Biochemist: What surface does this nanobody cover?

Structural biologist: A mostly helical face of an MmcQ/YjbR family DNA-binding protein from Alphaproteobacteria, mixing hydrophobic and charged side chains. Every structure and binding change here is a computational prediction, not an observation.

Biochemist: The target sequence is: MTRDEFRTLALSFAGTTQAPHFDRTAFKAKRIFATLAADGRSANLLLTPEEQEFFSAVNPAGFRRLANKWGDQGWTCATLADVDAGLMRDVLAKAWHLASPSKPVRPRRK

The starting nanobody is: DVQLQESGGGLVQAGGSLRLSCAASGSTSSPSFIGWWRQAPGKEREFVARIMSDGSTYLADSVKGRFTISIDSAENTLALQMNRLKPEDTAVYYCFAFRGGLYWGQGTQVTVSS

Folding the sequences together gives this model.
Amino acid sequence: MTRDEFRTLALSFAGTTQAPHFDRTAFKAKRIFATLAADGRSANLLLTPEEQEFFSAVNPAGFRRLANKWGDQGWTCATLADVDAGLMRDVLAKAWHLASPSKPVRPRRK
Amino acid sequence: DVQLQESGGGLVQAGGSLRLSCAASGSTSSPSFIGWWRQAPGKEREFVARIMSDGSTYLADSVKGRFTISIDSAENTLALQMNRLKPEDTAVYYCFAFRGGLYWGQGTQVTVSS
Repeated sequence: MTRDEFRTLALSFAGTTQAPHFDRTAFKAKRIFATLAADGRSANLLLTPEEQEFFSAVNPAGFRRLANKWGDQGWTCATLADVDAGLMRDVLAKAWHLASPSKPVRPRRK
Repeated sequence: DVQLQESGGGLVQAGGSLRLSCAASGSTSSPSFIGWWRQAPGKEREFVARIMSDGSTYLADSVKGRFTISIDSAENTLALQMNRLKPEDTAVYYCFAFRGGLYWGQGTQVTVSS
């Protein structure tokens, strides 16, 4: 997926805005859920640590953890050329959901 | 929410074949990823194979050419065809799916005797 495709996709989620973030572009709902690198080749995504381990295993060319404390918390680098649009849409939807105001109420089990 | 149930595990001699199945219930939407992980006794879990919603597949090098992953859309089941099984393939095999989150099955034992 290209830089422009990624930007368009990230902005397609409800309530998402973009702004400069250091040397990157940030995409924010209630909080930042993705950042795009200045060179447009990679993006950092807000994932859970379990999802980070998972995506790094199932698509190692496309996903790797950040080598810092944000990576310890689940932030994951995606190489845009190695992640197709359908996969990126679902991953970004999940990242956007993590950055959204509230979760649906779930029924309690006994 | 998605509930996953594996079946088809068992005991097989080296060189034999098994077919694992994973049935999904709760949500009928196509997941972005669905596939198989395994964990052998005393080892870390390892990736085996996955299939994406567009039908593209990726298999671990250790199983490439021996295992095939597929979806039966009529039965809404994930299948793993395992051919030319080796003792090293002995593990508990877990189905997984990604759709707005990760979901795991309970696992099915595969034992390959030499």

Numbering runs sequentially along each chain, without an antibody scheme. How would you describe the impact of the binder swap L102R?

Structural biologist: Negative, by prediction. In CDR3, L102 rests against the target's E50, E51 and F54. Arginine might seem suited to those glutamates, but this design cannot be placed reliably, so poorer hydrophobic cover for F54 is only a possible reason.

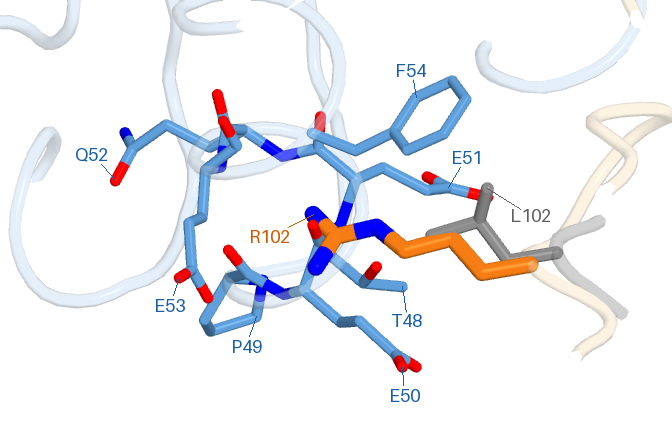
L102R overlaid on the earlier pose, with the old side chain gray, the new one orange and target residues, including E50, E51 and F54, blue. The close-ups each come from a single predicted structure, whose polar contacts are dashed; the text goes by what most predictions agree on, which may be fewer bonds.

Biochemist: Give me a call on F33L/F98S: keep, cut or indifferent?

Structural biologist: Cut; predicted binding worsens sharply. F33 in CDR1 meets target F55, V58 and L87, while F98 in CDR3 meets target E51, F55, D90 and K94. Removing both rings leaves no trustworthy pose, and neither swap can be blamed alone.

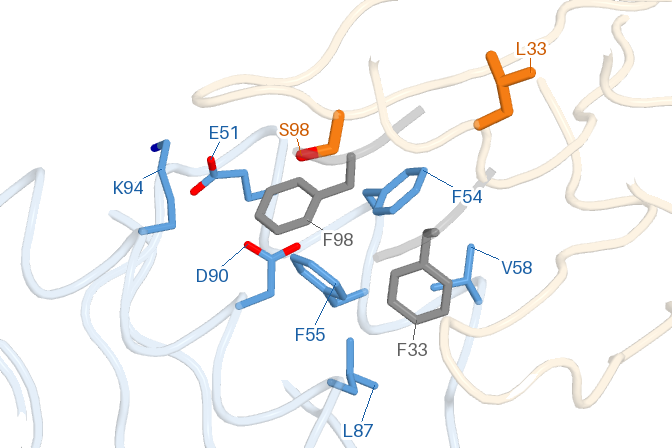
F33L/F98S overlaid on the earlier pose, near target F55, V58, L87 and D90.

Biochemist: Any binding penalty from G100A?

Structural biologist: None predicted, and no bonus either. Either residue at this CDR3 position only grazes target D90 and K94. Binder S32 stops packing against D90, at no apparent cost. Glycine stays.

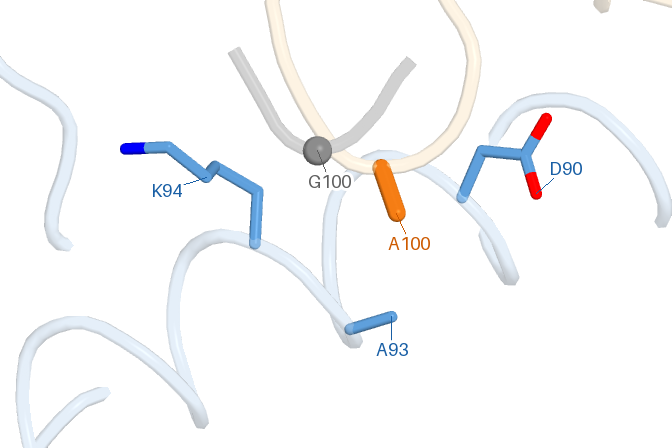
G100A beside target D90, A93 and K94.

Biochemist: The binding consequence of F96Y?

Structural biologist: Negligible, as modelled. This CDR3 ring keeps target F54 but loses target V58. The added hydroxyl brings no evident benefit, so phenylalanine stays.

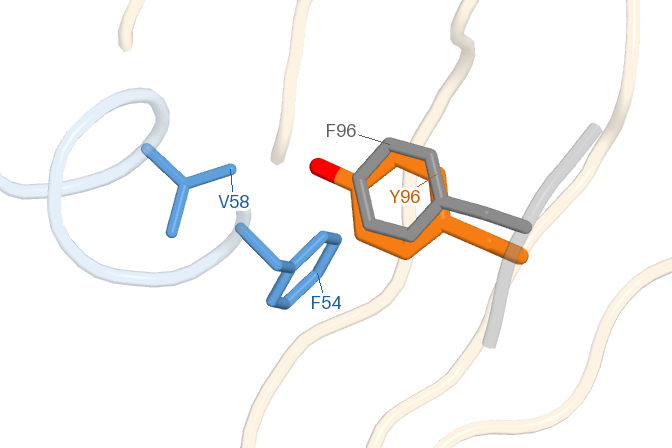
F96Y beside target F54 and V58.

Biochemist: True or false: F33I/L102I changes binding very little.

Structural biologist: False; predicted binding improves greatly, making this the best design so far. I33 keeps target F55 and L87 but releases V58; I102 keeps target E51 and F54 but releases E50. Isoleucine's branched shape may fit better, though the contacts don't explain the gain or apportion it. Both swaps carry forward.

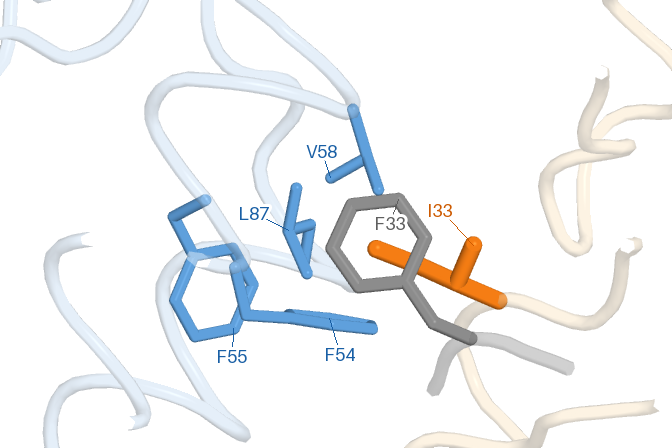
F33I among target F54, F55, V58 and L87.

Biochemist: On that background, what impact does G101N have?

Structural biologist: Negative, the prediction says. Where glycine has no stable contact, asparagine hydrogen-bonds to target K94, but its CDR3 neighbour G100 loses the backbone hydrogen bond it now makes to target D90. That may be a poor trade, and the swap is dropped.

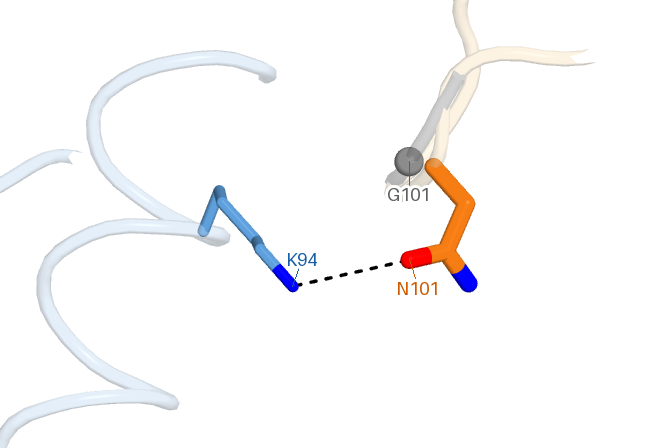
G101N beside target K94.

Biochemist: Keep, cut or indifferent on Y58V/F98A?

Structural biologist: Cut; computed binding falls steeply. The binder's Y58, in CDR2, lies against target V58 and P60, and its F98 against target F54, F55, D90 and V91. Shrinking both probably removes much hydrophobic packing, but the new arrangement is uncertain and their effects are inseparable.

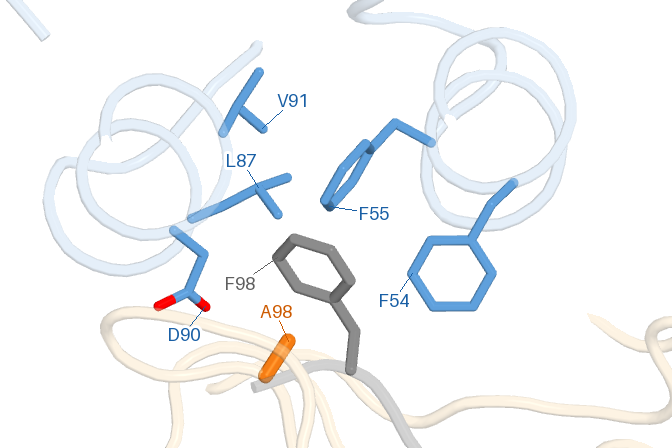
F98A among target F54, F55, D90 and V91.

Biochemist: Any penalty or bonus from I33Y?

Structural biologist: A predicted penalty, so isoleucine stays. Tyrosine keeps target L87 but loses F55. Binder M52 also leaves L87, and binder F98 leaves target V91. The bulkier, more polar ring may unsettle its neighbours, outweighing any relief as binder D54 parts from the like-charged target D84.

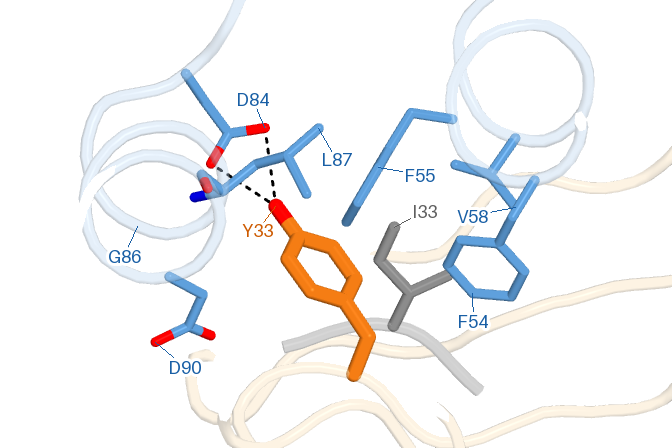
I33Y near target F55, V58, D84 and L87.

Biochemist: How would you sum up Y58P?

Structural biologist: A large predicted decline. Tyrosine covers target V58 and P60, whereas proline makes no lasting contact. In the binder's framework, W37 loses target F54 and V58, and F47 loses target A57, although binder R50 gains target N59. Proline may distort the strand supporting this face. Tyrosine stays.

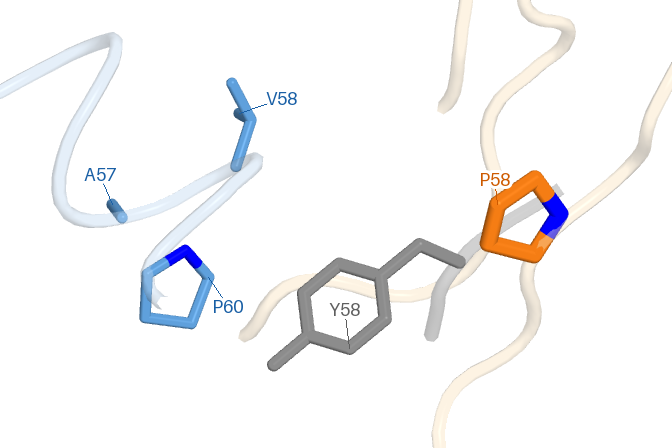
Y58P beside target A57, V58 and P60.

Biochemist: True or false: I102T makes little difference against the best design so far.

Structural biologist: False; modelled binding deteriorates. Threonine retains target F54 but loses E51, and may be too small and polar here. Binder F98 gains target K94, but binder M52 and Y58 lose target L87 and V58, respectively. Isoleucine stays.

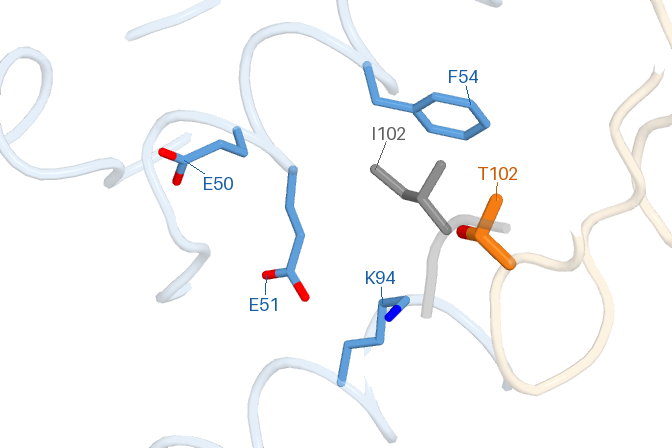
I102T near target E50, E51, F54 and K94.

Biochemist: How would you describe the impact of F98E?

Structural biologist: Negative, by prediction. Glutamate keeps target F55 and D90 and forms a salt bridge with K94, but loses F54 and V91. Lost hydrophobic packing and a negative charge beside D90 probably outweigh the bridge. Binder S32, M52 and Y58 shed contacts too, and the swap is dropped.

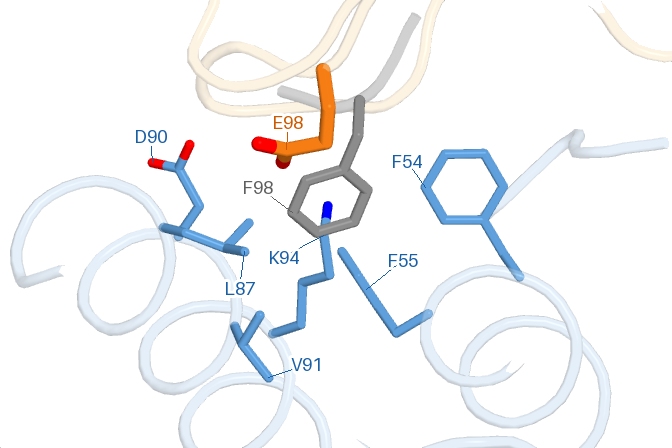
F98E among target F54, F55, D90, V91 and K94.

Biochemist: Your call on S32Y?

Structural biologist: Keep; predicted binding improves, giving a new best design so far. In CDR1, serine touches target L87 and D90 and hydrogen-bonds to D90. Tyrosine gives up that bond but touches both and reaches target G86, so broader coverage may be the benefit. Meanwhile, binder I33 trades target F55 for V58, binder M52 leaves L87, and binder D54 parts from target D84, perhaps easing repulsion.

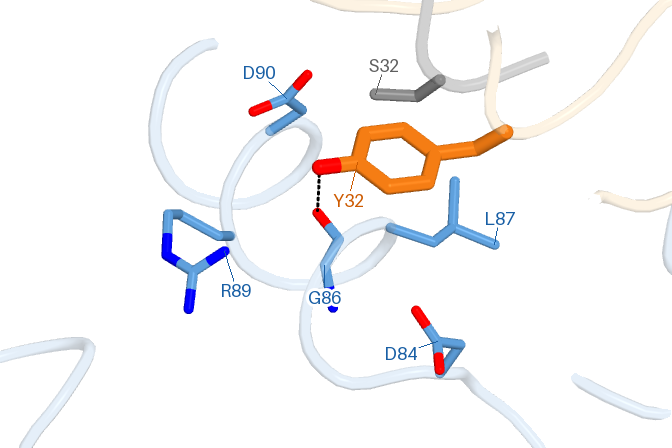
S32Y beside target G86, L87, R89 and D90.

Biochemist: Any penalty or bonus from I33V/F96L?

Structural biologist: A computed penalty, so neither is kept. V33 holds target V58 but exchanges L87 for F54, while L96 holds target F54 and loses V58. Binder I102 gains target E50 and E51, and binder W104 trades F54 for a hydrogen bond to E50. The smaller side chains may underfill the hydrophobic patch, though either could be responsible.

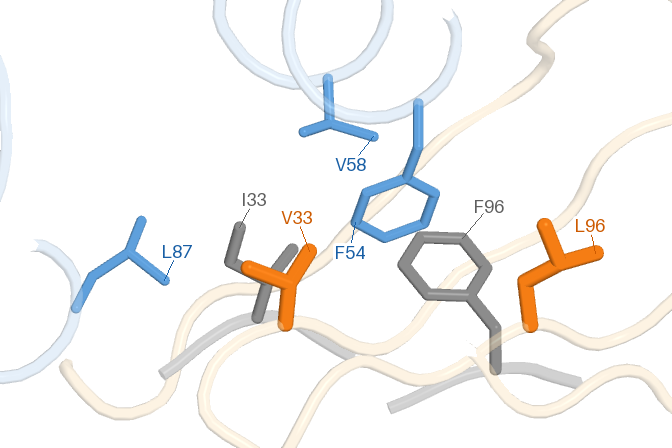
I33V/F96L near target F54, V58 and L87.

Biochemist: What does G100A do to binding with Y32 present?

Structural biologist: Little, as modelled. Both residues hydrogen-bond to target D90 through the backbone, which needs no methyl group. Glycine stays.

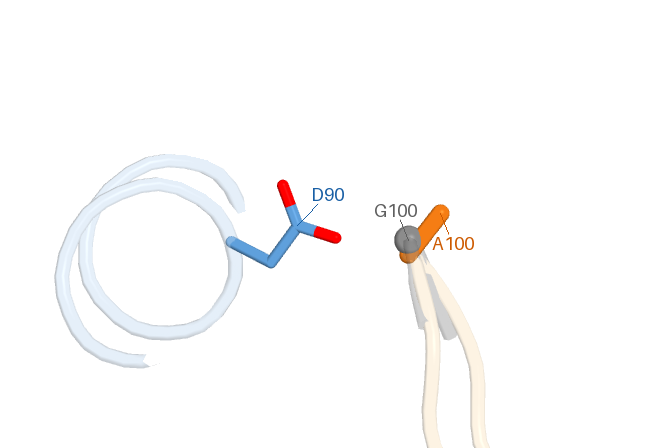
G100A beside target D90.

Biochemist: True or false: G101N changes binding very little on this background.

Structural biologist: False; predicted binding improves, and this becomes the best design so far. Glycine only brushes target K94, whereas asparagine hydrogen-bonds to it. This time binder G100 keeps its backbone bond to target D90 and adds another to K94. That may explain the reversal: the new bond no longer displaces an old one.

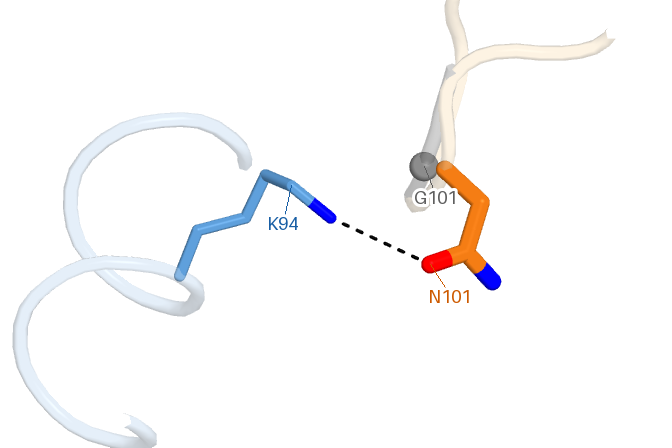
G101N beside target K94.

Biochemist: What is the impact of F98A alone?

Structural biologist: Strongly negative, by prediction. Phenylalanine now spans target F54, F55, L87, D90, V91 and K94; alanine reaches only F54, probably leaving a cavity. Binder Y32 also loses D90. New contacts from binder I33 to F55 and binder S53 to target D84 don't compensate, so F98 stays.

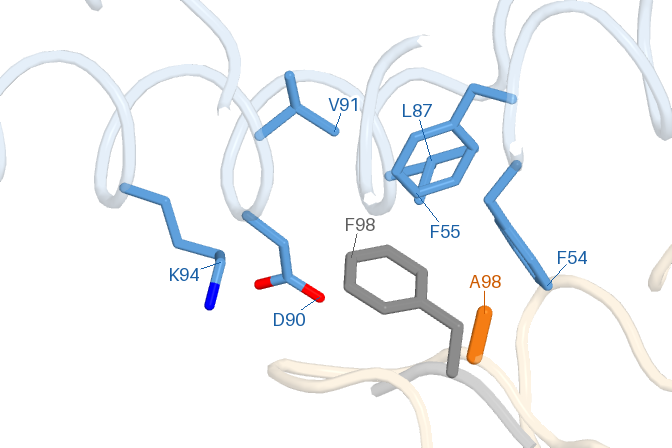
F98A among target F54, F55, L87, D90, V91 and K94.

Biochemist: Keep, cut or indifferent on F98L/G100L?

Structural biologist: Cut; expected binding is much weaker. L98 retains only target F55, while L100 preserves the backbone bonds to target D90 and K94. Binder Y32 loses target L87, and binder I33 and W37 lose target V58. The missing ring is a plausible cause, but L100 may contribute.

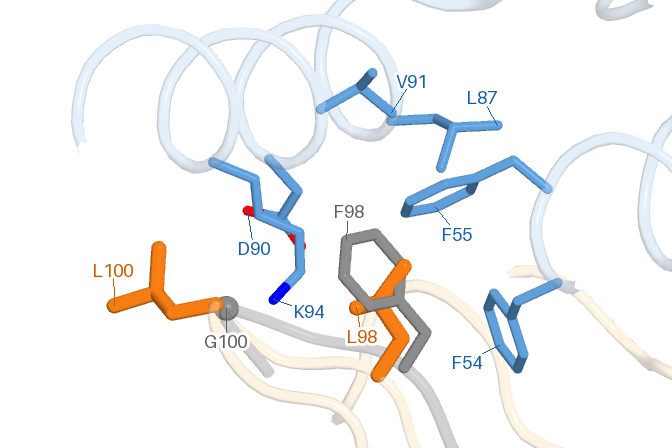
F98L/G100L among target F54, F55, L87, D90 and K94.

Biochemist: Which design is best overall?

Structural biologist: S32Y/F33I/G101N/L102I, predicted to bind far better than the start, with a confidently modelled interface. Its sequence is: DVQLQESGGGLVQAGGSLRLSCAASGSTSSPYIIGWWRQAPGKEREFVARIMSDGSTYLADSVKGRFTISIDSAENTLALQMNRLKPEDTAVYYCFAFRGNIYWGQGTQVTVSS

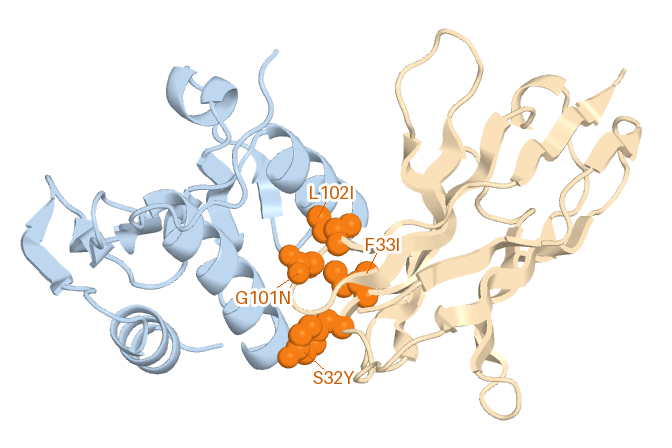
The final complex, with the target pale blue, the binder pale orange and the S32Y/F33I/G101N/L102I side chains as orange spheres.

Biochemist: So what does this target want from a binder?

Structural biologist: The predictions favor hydrophobic cover for target F54, F55, V58 and L87. On the binder, that means phenylalanine at 98 bridging the helices, isoleucines at 33 and 102 as a pair, and support from W37, F47, F96 and W104. They favor tyrosine at 32, over target G86, L87 and D90 and hydrogen-bonded to R89, and at 58, against target P60.

Polar contacts complete the modelled interface: binder R45 pairs with target E53, and binder R50 bonds to the backbone of target V58. Asparagine at 101 appears to help when G100 keeps its backbone bond to target D90.

The predictions argue against a small or acidic residue at binder position 98, proline at 58, tyrosine at 33, and arginine or threonine at 102.